Q: The target is an integrase from Gammaproteobacteria, possibly a single domain of it: MVSLSVNITNAAVISALIRAETLIMFLSAKGVQVKSVSLRHAQPVIRIARHAWCDEIKKQGRARFDHTGNDRFGRFRQGVYLDESGCRVVWSESIH

The starting design is a 64-residue minibinder: MKRNIDEIIVEGDAGKPPRYTVTDAPDASAPSPEVGIRDRNRNDGEEWRAAIRKLIEILREDEQ

Structure prediction before any mutation:
């Protein structure tokens, strides 16, 4: 039995990091630049630079979007892709 | 094991060994540690893998 609670344990963090490592190697092989890796609530979040791979995910209908605000040049949004391993891949893009 | 980790941050520049900062929680009231690696200049997957593996090693030692 895994003694997980609502708080993240070292075991849960280690498991999440292993899953993130695998996805990062895949993204890196595609030429995608990883900007940061973080965990929130035991879910890895991998932030990447905008890349043609993101456009392919969007064409496949596998991207979701959050509107996160406006800047002085218009609206922007965060693209989100949820990998089968439970990792989130996020990027920022302009919607103008 | 007495260590209650609040935050683990890995920082580095491309082509240099990463530096690790581990912050212990002052109390046991930190319910959800934030763990992360921030390095905009890291472009090599092997460097990311090495940084993550090192962070895993740190966390495993804290379990003992």
């Amino acid at each position: 039995m895994v003694s997980l609670s609502v708080n993240i344990t070292n075991a849960a963090v280690i498991s999440a990091l292993i899953r993130a490592e695998t996805l990062i190697m895949f993204l890196s092989a595609k030429g995608v630049q990883v900007k940061s890796v973080s965990l929130r609530h035991a879910q890895p979040v991998i932030r990447i630079a905008r890349h043609a791979w993101c456009d392919e995910i969007k064409k496949q209908g596998r991207a979701r979007f959050d509107h996160t605000g406006n800047d002085r040049f218009g609206r922007f949004r965060q693209g989100v892709y949820l990998d089968e391993s439970g990792c989130r891949v996020v990027w920022s893009e302009s919607i103008h | 094991m007495k260590r209650n980790i609040d935050e683990i941050i890995v920082e580095g520049d491309a082509g240099k060994p990463p530096r690790y900062t581990v912050t212990d929680a002052p109390d046991a009231s930190a319910p959800s540690p934030e763990v992360g690696i921030r390095d905009r200049n890291r472009n090599d997957g092997e460097e990311w893998r090495a940084a993550i593996r090192k962070l895993i090693e740190i966390l495993r030692e804290d379990e003992q």

Where do they meet?

A: Every structure and outcome here is computed; none comes from measurement. The binder's third strand pairs with a target strand, binder V35 and I37 making backbone hydrogen bonds to target L39 and V37. Alongside, the binder's helix covers the target's hydrophobic V13, I14, L17 and I24. Salt bridges join binder E34 to target R40, and binder R49 and R53 to target E21.

Q: Is binding better after D62→A, or not?

A: Better, the prediction says, and this mutant becomes the incumbent. Either residue at this helix position only grazes target N10. Elsewhere, binder I37 gains packing against target V37, while binder R40 loses a backbone hydrogen bond to target Q33. Alanine favors a helix more than aspartate does, which may account for the gain.

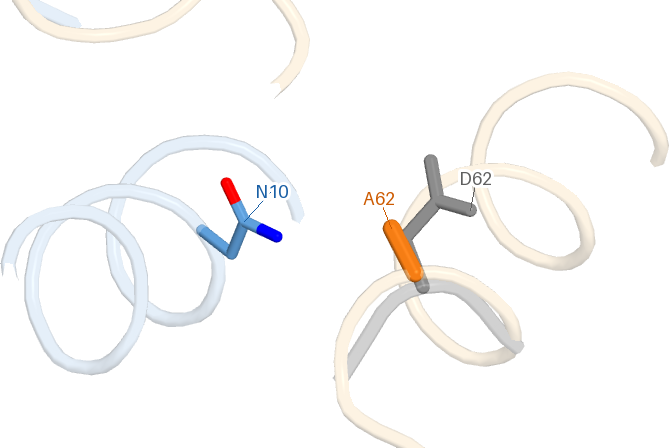
D62→A beside target N10, with the old side chain gray, the new one orange and the target's residues blue. In every panel, a dashed line is a polar contact in that particular model; the discussion ignores those that don't recur across predictions.

Q: Does R49→V/R60→I make the binder stickier?

A: No, it is predicted to be less sticky. In the incumbent's helix, R49 lies against target E21 and M25, and R60 brushes target I14. The mutant cannot be placed reliably. Losing a long, positive side chain near target E21 could hurt, as could putting β-branched residues in a helix, but the swaps' effects can't be separated.

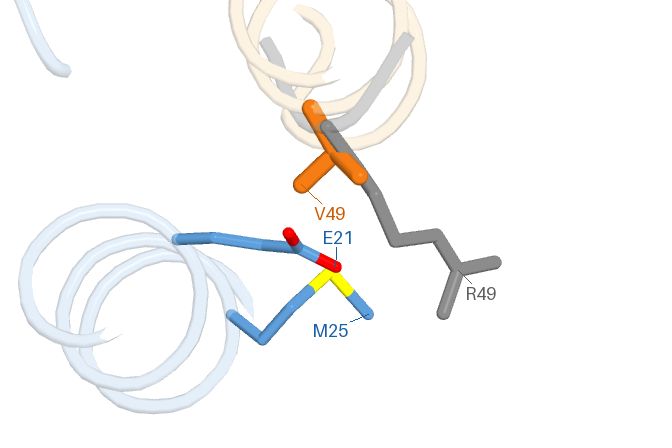
R49→V with target E21 and M25.

Q: What does G36→V do to the interaction?

A: Nothing notable; the modelled interaction holds, and the incumbent stays. Glycine and valine at this strand position both just skim target V37 and S38, so the added bulk seems to find nothing to fill. Binder G45 loses a backbone hydrogen bond to target S28, and binder R53 stops packing against target E21.

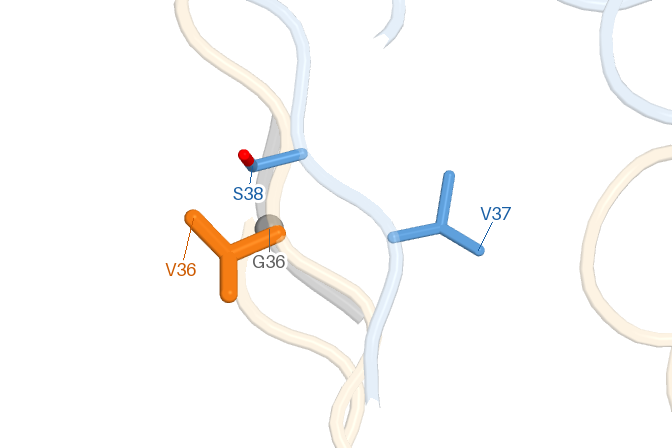
G36→V with target V37 and S38.

Q: Tell me whether S32→T/E34→M improves affinity.

A: No, predicted affinity drops. Binder S32, in a loop, hardly reaches target T9 and H41, but E34, on the binder's strand, rests against target R40 and forms a salt bridge with it. The mutant has no dependable pose. Methionine cannot supply that charge pairing, a plausible cause, though the threonine may contribute.

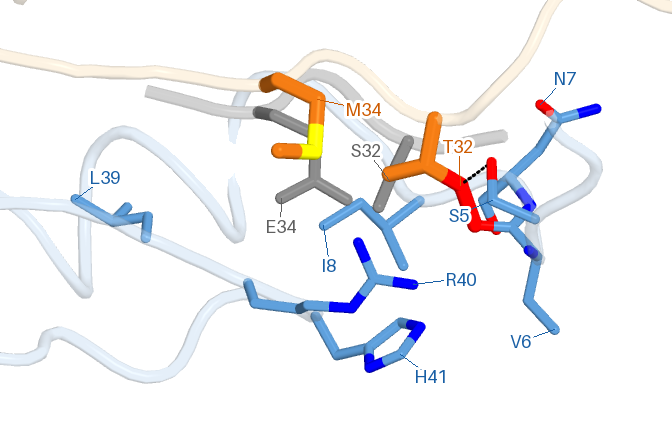
S32→T/E34→M with target S5 to I8 and L39 to H41.

Q: Does A28→L push affinity up or down?

A: Down, and far down, in the prediction. A28 sits in a binder loop with no consistent target contact, and with leucine the binding arrangement becomes uncertain. The contacts don't explain the loss.

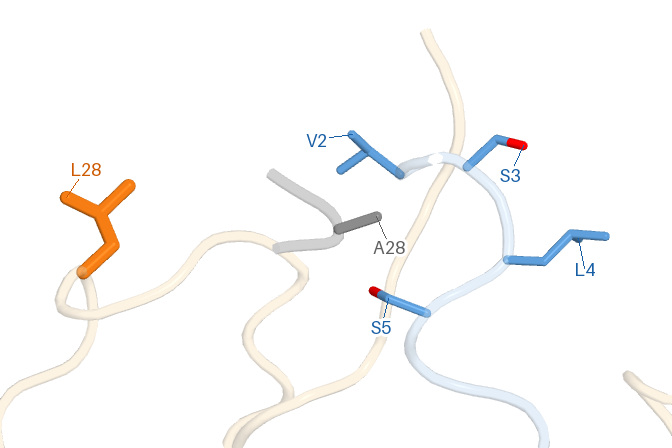
A28→L laid onto the earlier design's pose, with target V2 to S5.

Q: Is binding better after W48→Y, or not?

A: Not. It's computed to be far worse. From the binder's helix, W48 spans target I24 and the stretch from V34 to V37, and hydrogen-bonds to the backbone of target V34. No trustworthy pose emerges with tyrosine. Its smaller ring probably cannot bridge the target's helix and strand as the indole does.

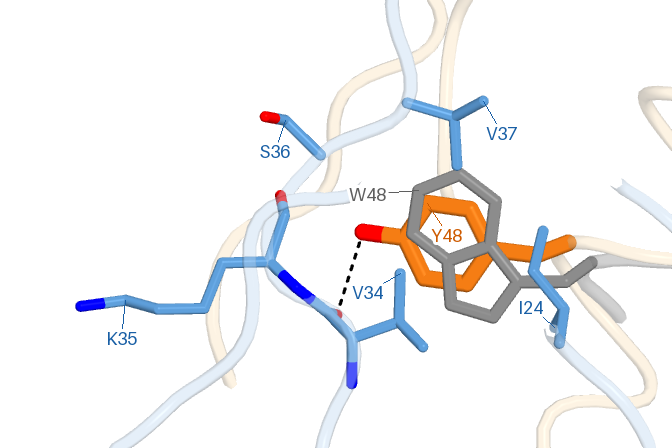
W48→Y with target I24 and V34 to V37.

Q: Does S32→L/I37→H make it stickier?

A: No, it is expected to be far less sticky, and its position on the target is unresolved. The binder's loop residue S32 is peripheral, whereas its I37 both packs against target V37 and pairs with it through the backbone. A polar ring may unsettle that strand pairing, though histidine isn't tested alone.

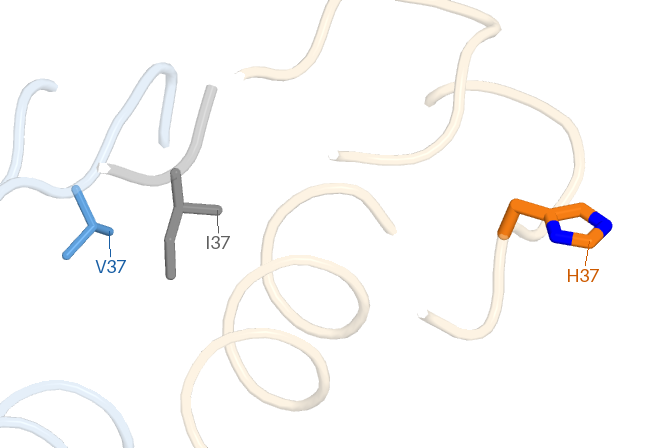
I37→H laid onto the earlier design's pose, with target V37.

Q: Say what E34→Q/V35→F does to the interaction.

A: It loosens the predicted interaction. On the incumbent's strand, E34 pairs with target R40, while V35 packs against target L39 and bonds to its backbone. The mutant finds no convincing placement. Glutamine removes the negative charge, as methionine did, and phenylalanine may crowd the paired strands; either could be responsible.

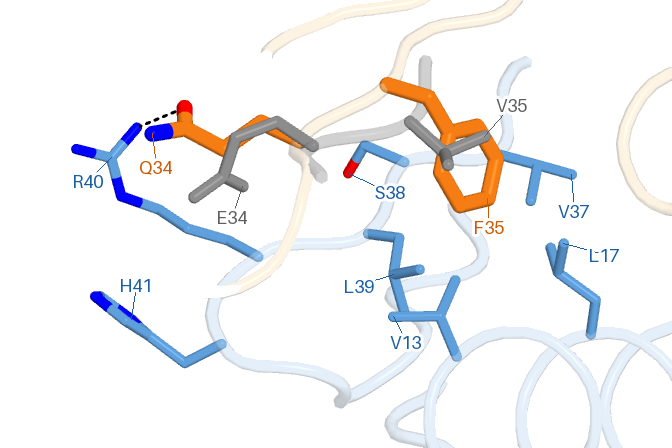
E34→Q/V35→F with target V13, L17 and V37 to H41.

Q: Does K2→N improve affinity for the target?

A: No, computed affinity drops. K2, in the loop at the binder's start, makes only glancing contact with target N7, and the mutant's pose is uncertain. So faint a contact offers no clear explanation.

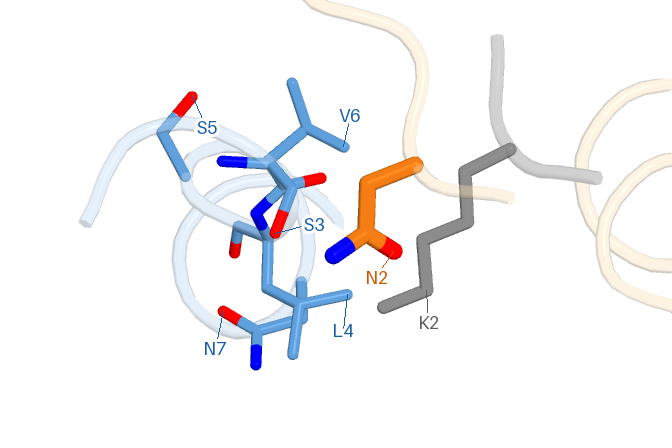
K2→N laid onto the earlier design's pose, with target S3 to N7.

Q: Which way does L55→V push affinity?

A: Up, by a large predicted margin, so V55 joins A62 in the incumbent. Both side chains reach from the binder's helix to target L17, and binder L59 gives up a backbone hydrogen bond to target N10. The shorter side chain may let the helices settle together more comfortably, but the contacts alone don't account for the gain.

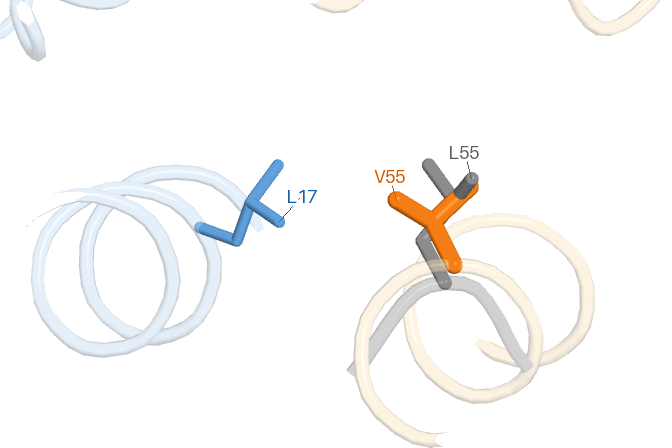
L55→V with target L17.

Q: Is binding better after R49→K, or not?

A: Not better; it is predicted to be about unchanged, so arginine stays. Lysine lies against target E21 and M25 just as arginine does. This suggests that either long, positive side chain suits this helix position, offering a hydrocarbon stem for packing and a charge to complement the glutamate.

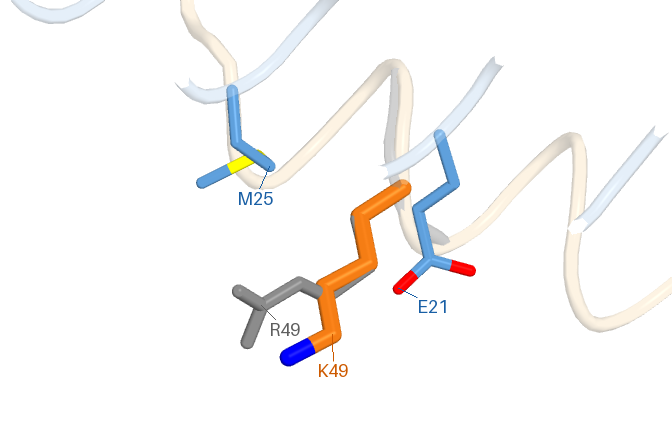
R49→K with target E21 and M25.

Q: Does I37→L make the binder stickier?

A: No, far less sticky in the model. The backbone hydrogen bond to target V37 disappears, leucine keeps no stable target contact, and binder G45 loses its backbone bond to target S28. Isoleucine's β-branching favors a strand. Neither leucine nor histidine has it, so shape may matter here beyond hydrophobicity.

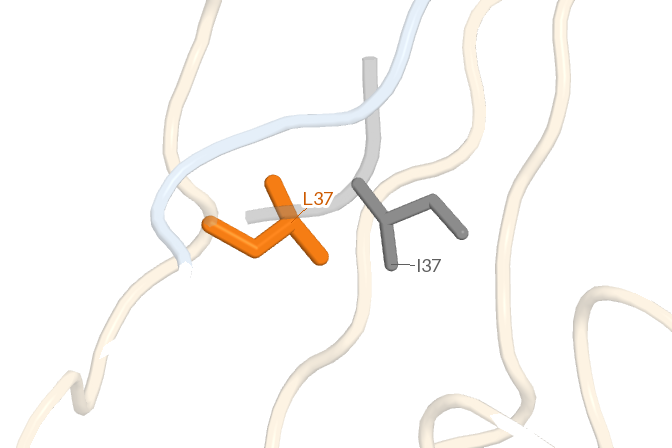
I37→L, with the old binder laid onto the new pose and no target residue near enough to draw.

Q: What does D39→I/R42→S do to the interaction?

A: It greatly tightens the modelled interaction, and both swaps enter the incumbent. On the binder's strand, D39 grazes target K35, while isoleucine has no lasting target contact. In the following loop, R42 brushes target V34, and serine brushes target Q33 and V34. These contacts don't explain the gain. Isoleucine might steady the strand, but neither swap can be credited alone.

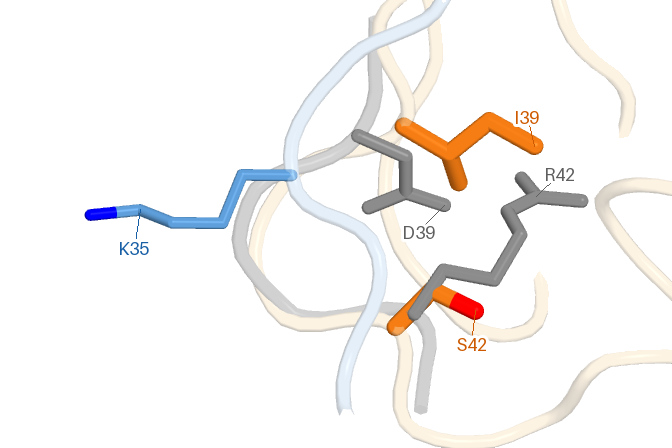
D39→I/R42→S with target K35.

Q: Tell me whether E63→T improves affinity.

A: No, predicted affinity drops sharply. At the end of the binder's helix, E63 leans on target N10 and hydrogen-bonds to it. Threonine scarcely touches that residue and is probably too short to keep the bond.

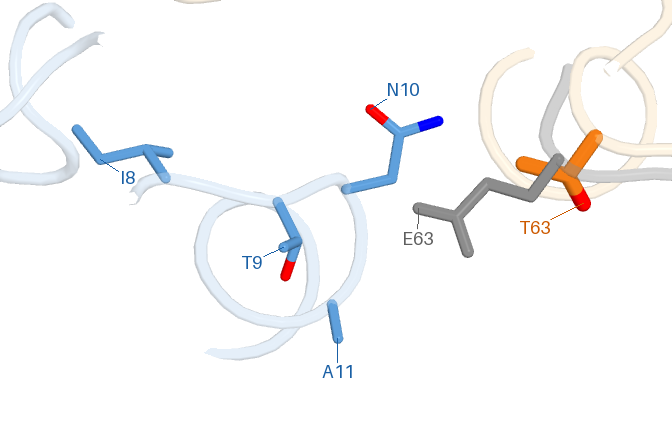
E63→T with target I8 to A11.

Q: Does N43→D move affinity up or down?

A: Neither direction, it seems from the prediction, and the incumbent stands. Binder N43 rests against target Q33, whereas aspartate only skims target S28. That loop contact appears dispensable.

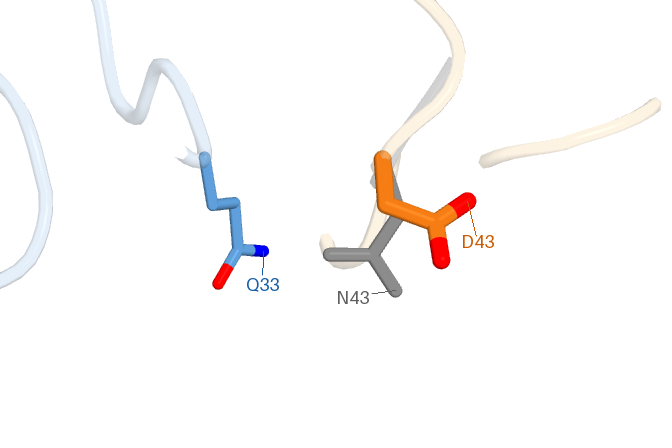
N43→D with target Q33.

Q: Is binding better after I52→K, or not?

A: Not. It's predicted to be far worse, with no reliable pose. Binder I52 sits on the helix against target L17 and E21. Lysine could in principle pair with the glutamate, but bringing a charge into the hydrophobic packing by the leucine probably costs more.

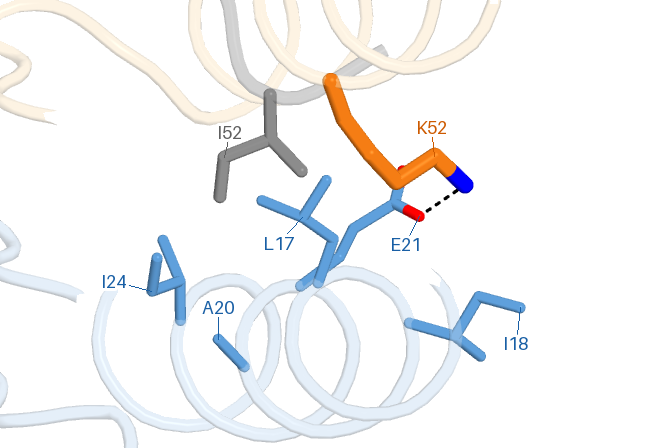
I52→K with target L17, I18, A20, E21 and I24.

Q: Which design ranks best overall?

A: The one carrying D39→I/R42→S/L55→V/D62→A. It is predicted to bind far better than the start, with a confidently modelled interface. Its sequence is: MKRNIDEIIVEGDAGKPPRYTVTDAPDASAPSPEVGIRIRNSNDGEEWRAAIRKVIEILREAEQ

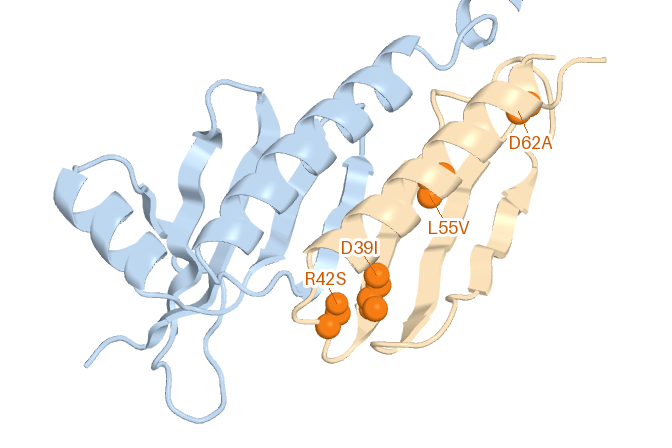
The whole final complex, with the target pale blue, the binder pale orange and side chains that differ from the start as orange spheres.

Q: What does this target want from a binder?

A: The predictions favor a paired strand beside a close-fitting helix. On the strand, they favor β-branched V35 and I37 opposite target L39 and V37, and probably a negative charge at binder position 34 for target R40.

On the binder's helix, they favor tryptophan at 48 to span the target's helix and strand, arginine or lysine at 49 near target E21, and glutamate at 63 to reach target N10. Hydrophobic binder residues at 52, 55, 56 and 59 cover target V13, I14 and L17, with valine preferred to leucine at 55. At the binder's margins, A62 and the I39/S42 pair are favored despite making little contact.

They argue against lysine at binder position 52 and against assuming that a similar side chain is safe, as W48→Y and I37→L show. Nor are loops with little contact always free to change: both A28→L and K2→N weaken predicted binding.